Mutating a nanobody against 3-hydroxyacyl-ACP dehydratase

The target is 3-hydroxyacyl-ACP dehydratase from Flavobacteriaceae.

Target sequence: MKIPITNLADLKKLLPHREPMMMVDSLLDFSEGKATVGFTILKDNLFVANNEFSETGLIEHMAQAAALYTGYKNYADNLPAKEGFIASIKTVSIQHLPKVNAYLKTEVAIVYELMHLTTVKLSIFNGNFEIANAEMNLMLNVS

Starting nanobody, numbered sequentially along the chain: EVQLVESGGGLVQAGGSLRLSCVASGIPLSGFSLAWYRQPPGNERDWVATIMLGLPLYADSVKGRFTVSRDNAKNTLYLQMNSLEPEDTATYYCWDEGAGIWGQGTLVTVSS

In silico complex, binder last:
Amino acid sequence: MKIPITNLADLKKLLPHREPMMMVDSLLDFSEGKATVGFTILKDNLFVANNEFSETGLIEHMAQAAALYTGYKNYADNLPAKEGFIASIKTVSIQHLPKVNAYLKTEVAIVYELMHLTTVKLSIFNGNFEIANAEMNLMLNVS
Amino acid sequence: EVQLVESGGGLVQAGGSLRLSCVASGIPLSGFSLAWYRQPPGNERDWVATIMLGLPLYADSVKGRFTVSRDNAKNTLYLQMNSLEPEDTATYYCWDEGAGIWGQGTLVTVSS
């Protein structure tokens, strides 16, 4: 798979989520400890009401963006798929709820890694404006 | 040790009801997102229902007939399935998105 990944069939290889519960539609960029994830908010989206994408939708989108980073990293490293486990959602800050047809770009950045703990920062942009961010602690499910 | 175990599947006549349970052991169920998926025979896995931050969400095909709920004291996720149809025949899987864990599945067969 080549970046940018915009094909739904390829995204399904990287994520366990399925339509209509998919809240990402592209992997636009990937580099050491960083990724950019795209998402266009469509009118029929599960989290849309009154032309607006909900707070819960934004949180799910950020969780899926983190999962997409991890899924692609394992694919690129020729590692078996391993699902991360969200140990905690440390912070969530939402400044604005985006409207239908907004094109979101979400930056995923690794802030800290030690052993099985990975802290990621998610920053959602609509154009040049950051509309939401979160920090999440992830752990690999090691059995 | 850490696992999700589904139960409550079985054979039921169309129009009947079943209640599926998904018990987590080794960890508490995530407060973030818990879901039911199903895989009909010979088909891909489909989304059925999610409870996320207390908000239940349903696929159109099951809306009004199925209810997802959780009981934190019992560390259990439920799927109440009413007015069952043959098209509901599938293996039902519990998924804890926060924990990144799937159950082993429980088979539901709906006969006409």

All structures and outcomes here come from computed predictions, not from binding measurements.

1. The first round pairs T50V in CDR2 with G100P in CDR3. In the starting design, which serves as the first parent, Thr50 rests against target Met21, and Gly100 grazes target Glu83, Gly84 and Phe85. Predicted affinity is far lower, and no reliable complex emerges. Valine removes a hydroxyl and proline constrains the backbone, so either could be responsible.

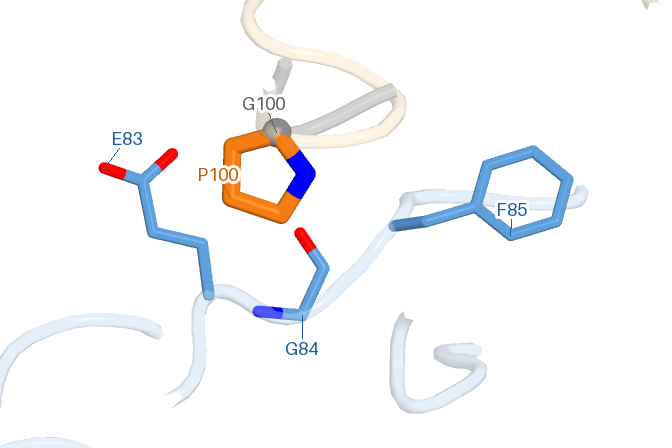
G100P laid onto the parent's pose near target Glu83, Gly84 and Phe85, with the old residue gray, the new one orange and target residues blue. Dashes in these pictures mark polar contacts in a single prediction; the text follows the consensus of the predictions, so the two can differ.

2. E97R reverses a charge in CDR3, where Glu97 lies against target His17, hydrogen-bonds to it and sits near the similarly charged target Glu60. The variant ranks lower and cannot be placed with confidence. Arginine could in principle pair with Glu60, but disturbing the histidine contact probably costs more.

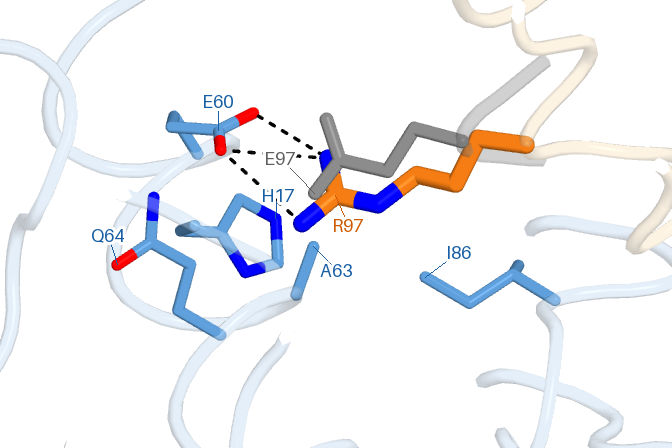
E97R among target His17, Glu60, Ala63, Gln64 and Ile86.

3. G100L puts a bulky side chain on the glycine that skims target residues 83 to 85. The mutation is predicted to be very harmful, leaving the pose uncertain. The loop may need glycine's small size or backbone freedom, which would also fit round 1.

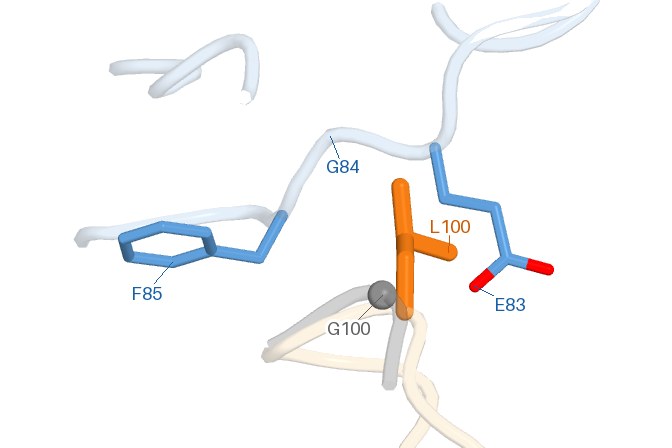
G100L beside target Glu83, Gly84 and Phe85.

4. E97M replaces the partner of target His17 with a neutral, flexible residue. This design is predicted to bind more weakly, and it has no dependable pose. Relieving the repulsion from target Glu60 apparently does not make up for losing a good hydrogen-bond acceptor.

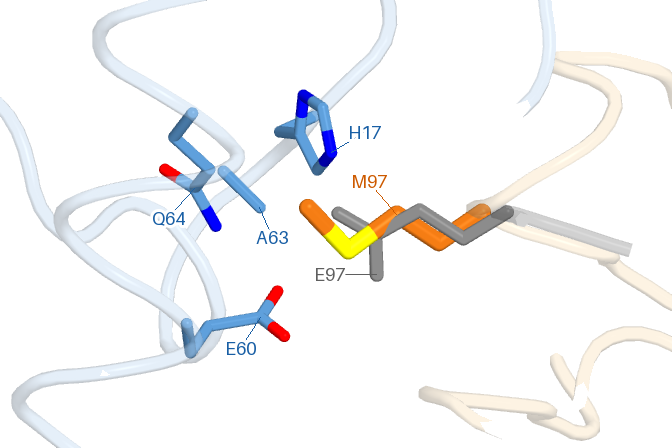
E97M with target His17, Glu60, Ala63 and Gln64.

5. S33T adds a methyl group to a CDR1 serine in marginal contact with target Glu60. The change is computed to be unfavorable, with no clear binding arrangement. So faint a contact does little to explain the result.

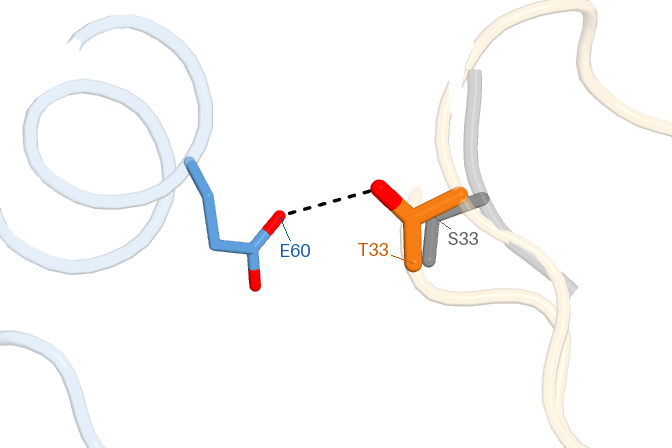
S33T next to target Glu60.

6. This round combines F32W in CDR1 with M52I in CDR2. Phe32 lies on target Ala63, Ile86 and Ile89, and Met52 on target Phe47, Thr56 and Glu60. Predicted affinity is higher, and the double mutant becomes the parent. Trp32 keeps the old contacts and adds target Ile59 and Glu60, while Ile52 retains methionine's partners. Binder Trp95 loses its hydrogen bond to target Glu83. The larger ring may bury more surface and isoleucine may fit with less flexibility, but their contributions cannot be separated.

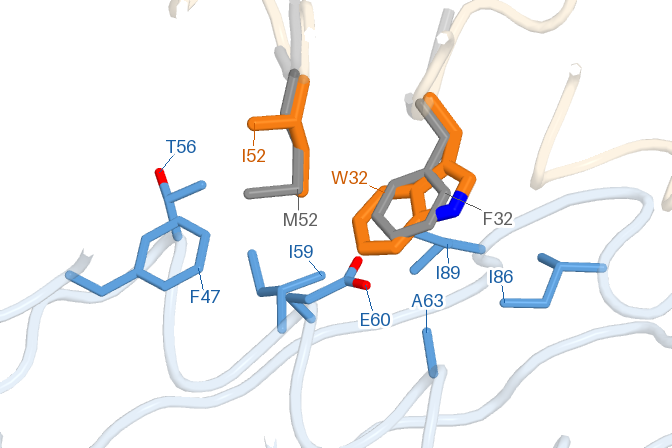
F32W and M52I with target Phe47, Thr56, Ile59, Glu60, Ala63, Ile86 and Ile89.

7. I101R places a charge in CDR3, where Ile101 just reaches target Asn141. The variant ranks lower than its parent. Arg101 finds no lasting partner on the target, while binder Arg45 gains a hydrogen bond to the backbone of target Pro16 and approaches the positive target Arg18. These contacts give no clear cause for the loss.

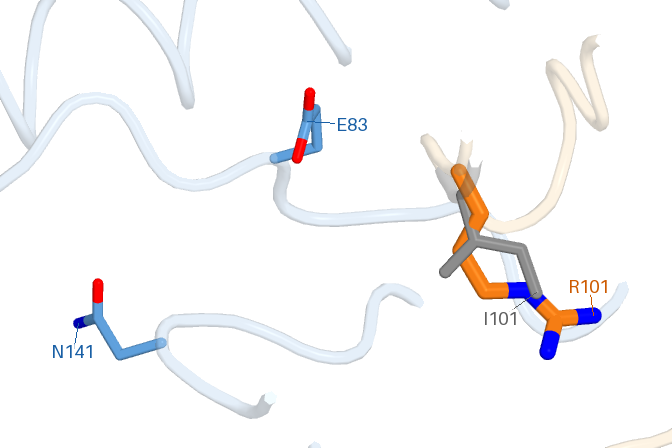
I101R near target Glu83 and Asn141.

8. A99Y enlarges a CDR3 alanine that lightly touches target Phe85, Ile86 and Asn141. Predicted affinity is essentially unchanged, so alanine stays. Tyr99 only brushes Phe85 and Ile86, suggesting that the ring buries little surface. Binder Arg45 gains the same contacts as in round 7, so they are unlikely to explain that loss alone.

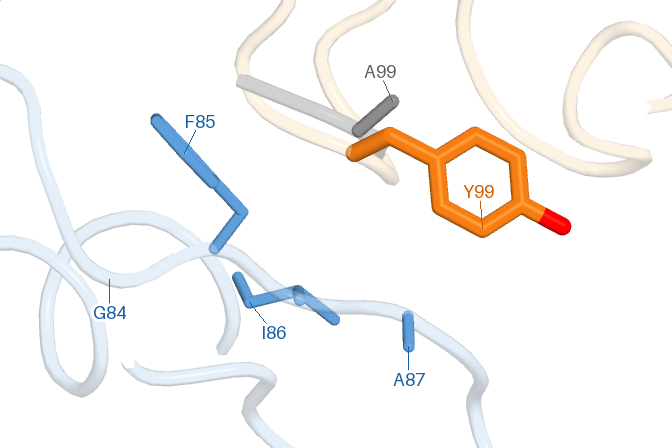
A99Y alongside target Gly84, Phe85, Ile86 and Ala87.

9. T50Y substitutes an aromatic ring for the threonine against target Met21. The design is predicted to bind much more weakly, and no trustworthy pose is found. There is probably too little room for tyrosine.

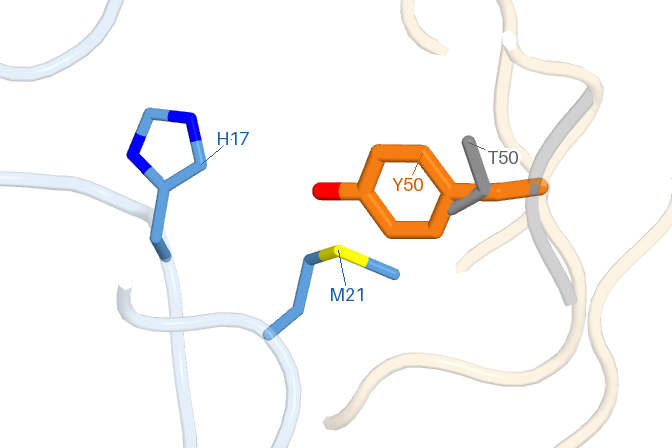
T50Y with target His17 and Met21.

10. L55Q and E97H are made together. Leu55 in CDR2 has no stable target contact, whereas Glu97 hydrogen-bonds to target His17. The pair is computed to be strongly unfavorable. Gln55 remains unengaged, and His97 preserves both the hydrogen bond and the packing, but binder Trp95 loses its packing against His17. The imidazole may unsettle this cluster, although neither mutation is tested alone.

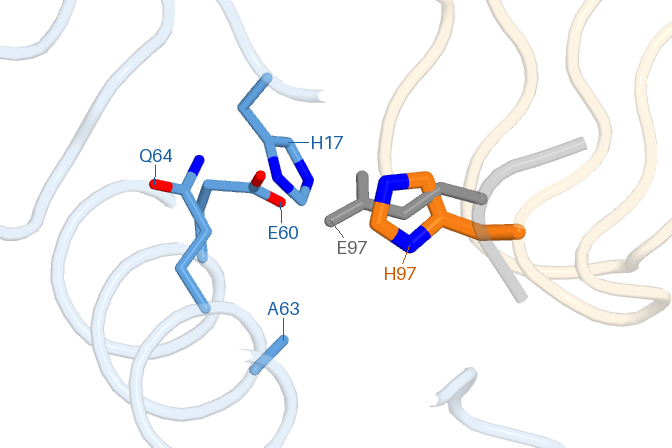
E97H among target His17, Glu60, Ala63 and Gln64.

11. W32F restores the original phenylalanine, and I52F introduces another. Trp32 covers target Ile59, Glu60, Ala63, Ile86 and Ile89, while Ile52 meets target Phe47, Thr56 and Glu60. This variant ranks far lower and yields no convincing complex. Lost coverage at position 32, crowding at 52, or both could account for it.

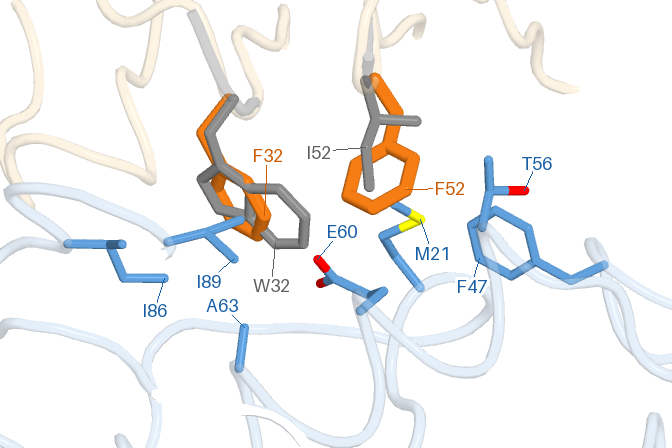
W32F and I52F with target Met21, Phe47, Thr56, Glu60, Ala63, Ile86 and Ile89.

12. L55N makes the unengaged CDR2 leucine polar. The mutation is predicted to be harmless but brings no gain, and Leu55 is kept. Asn55 makes only glancing contact with target Thr56. This tolerance of an amide hints that E97H was the costly change in round 10.

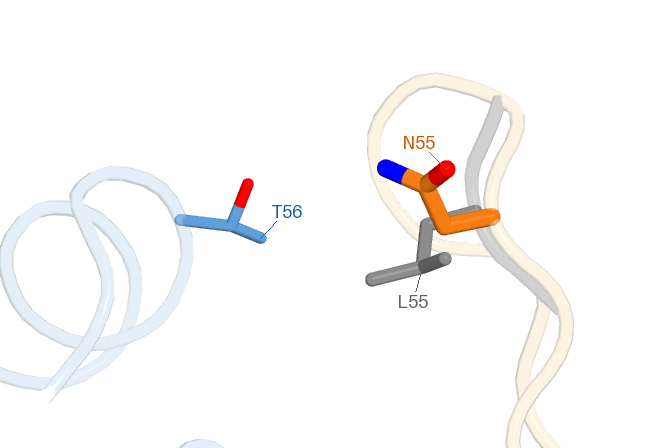
L55N beside target Thr56.

13. I52F is now made alone, replacing the isoleucine that meets target Phe47, Thr56 and Glu60. Predicted affinity is much lower, and the pose is unresolved. This mutation is therefore enough to produce a loss like that of round 11. The site accommodates methionine and isoleucine, so a broad, rigid ring probably does not fit.

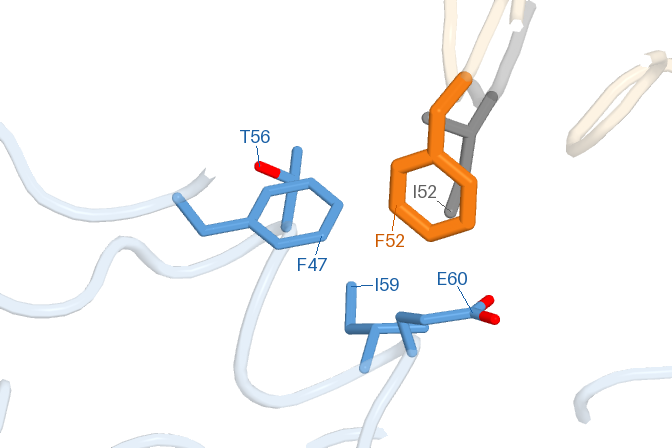
I52F with target Phe47, Thr56, Ile59 and Glu60.

14. P28T in CDR1 accompanies L57F in CDR2. Pro28 has no persistent target contact, and Leu57 leans on target Phe47. The design is predicted to bind more tightly, and both mutations are carried forward. Thr28 stays clear of the target, while Phe57 keeps the Phe47 contact. Binder Ile52 now reaches target Met21, and binder Arg45 hydrogen-bonds to the backbone of target Pro16, close to target Arg18. Packing between aromatic rings is a plausible benefit, though an effect of Thr28 on its loop cannot be excluded.

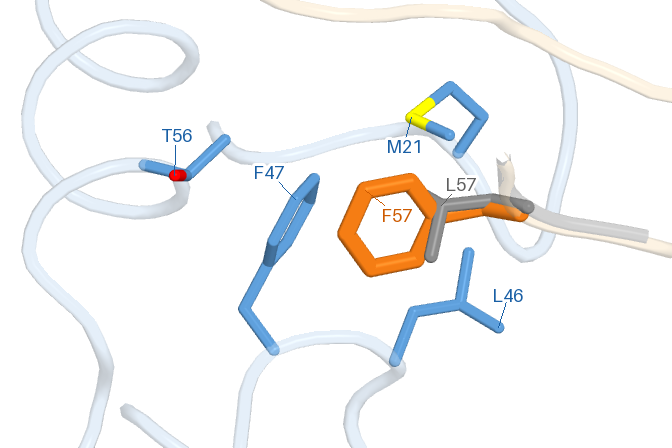
L57F near target Met21, Leu46, Phe47 and Thr56.

15. P56T replaces a CDR2 proline that makes no regular contact with the target. The variant ranks higher and becomes the parent. The new threonine is also unengaged, but its neighbors gain contacts: Leu55 with the target's Thr56, and Phe57 with target Leu46. Binder Ile52 gives up its contact with target Met21. Removing proline's constraint may let the loop settle more closely onto the surface.

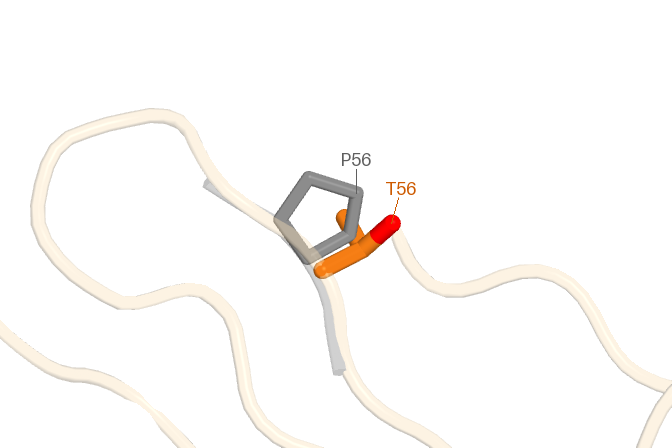
P56T in the binder, with no target residue near enough to draw.

16. G98F adds a ring to the CDR3 glycine whose backbone hydrogen-bonds to that of target Ile86. The mutation is computed to be favorable and is retained. Phe98 preserves the bond and covers target Ala63, Ile86 and Ile89. Binder Trp32 yields that patch, lying against target Thr56 and Ile59 and hydrogen-bonding to target Glu60. The gain probably comes from the two rings covering more surface than one, with the indole NH finding an acceptor.

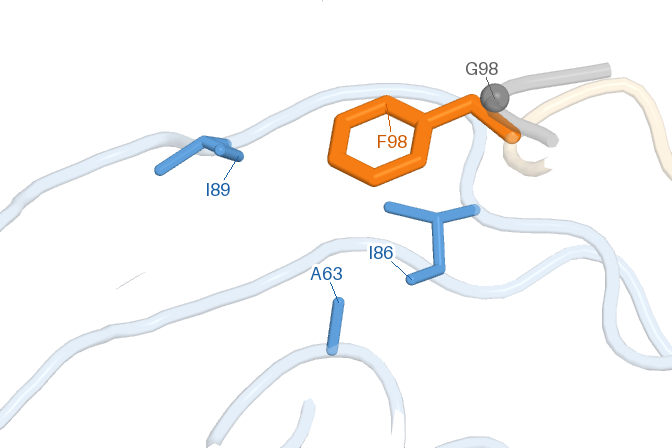
G98F against target Ala63, Ile86 and Ile89.

17. T50A trims the threonine that contacts target Met21. Predicted affinity is far lower, with no well-defined complex, and the parent stands. Alanine may leave a gap or remove a useful hydroxyl. Together with the tyrosine and valine variants, this suggests a need for threonine's size and perhaps its polarity, though valine is never tested alone.

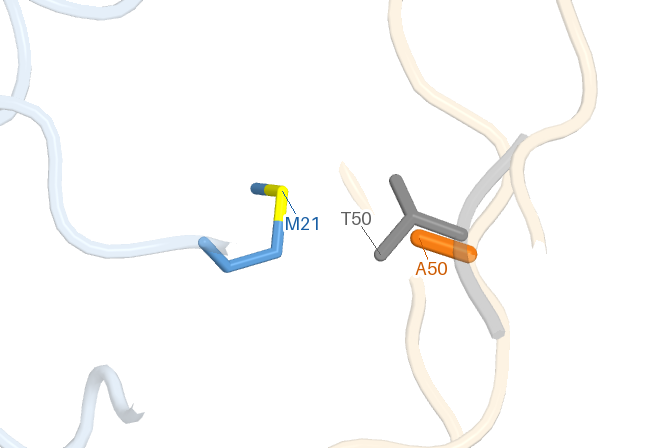
T50A beside target Met21.

The best design is that of round 16, which carries P28T, F32W, M52I, P56T, L57F and G98F. It ranks far higher than the starting nanobody, and its interface is predicted with confidence.

Final sequence: EVQLVESGGGLVQAGGSLRLSCVASGITLSGWSLAWYRQPPGNERDWVATIILGLTFYADSVKGRFTVSRDNAKNTLYLQMNSLEPEDTATYYCWDEFAGIWGQGTLVTVSS

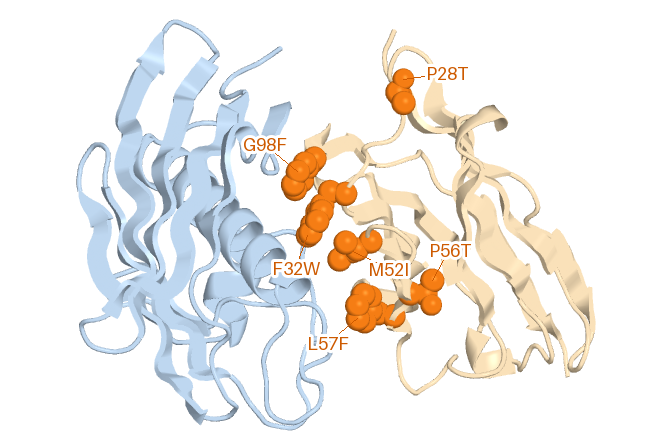
The final complex, with the target pale blue, the binder pale orange and side chains that differ from the start as orange spheres.

The predictions favor a binder that covers this target's nonpolar patches with aromatic side chains. Phe98 suits target Ala63, Ile86 and Ile89, while Trp32 lies on target Thr56 and Ile59 and hydrogen-bonds to target Glu60. Phe57 and framework Trp47 share the patch around target Met21 and Leu46. Two nearby binder positions call for more compact residues: threonine at 50 and a nonaromatic hydrophobe such as isoleucine at 52. Threonine is favored over proline at binder position 56, apparently for loop shape.

At target His17, the predictions favor keeping Glu97, despite the like charge nearby, with Trp95 packed alongside. Framework Tyr37, Arg45 and Trp102, none of them varied here, add modelled hydrogen bonds to the backbones of target Arg18 and Pro16 and to target Glu83, respectively. The changes to avoid are a ring at binder position 52, a much larger or smaller residue at 50, and replacement of Glu97 or Gly100, along with S33T and I101R.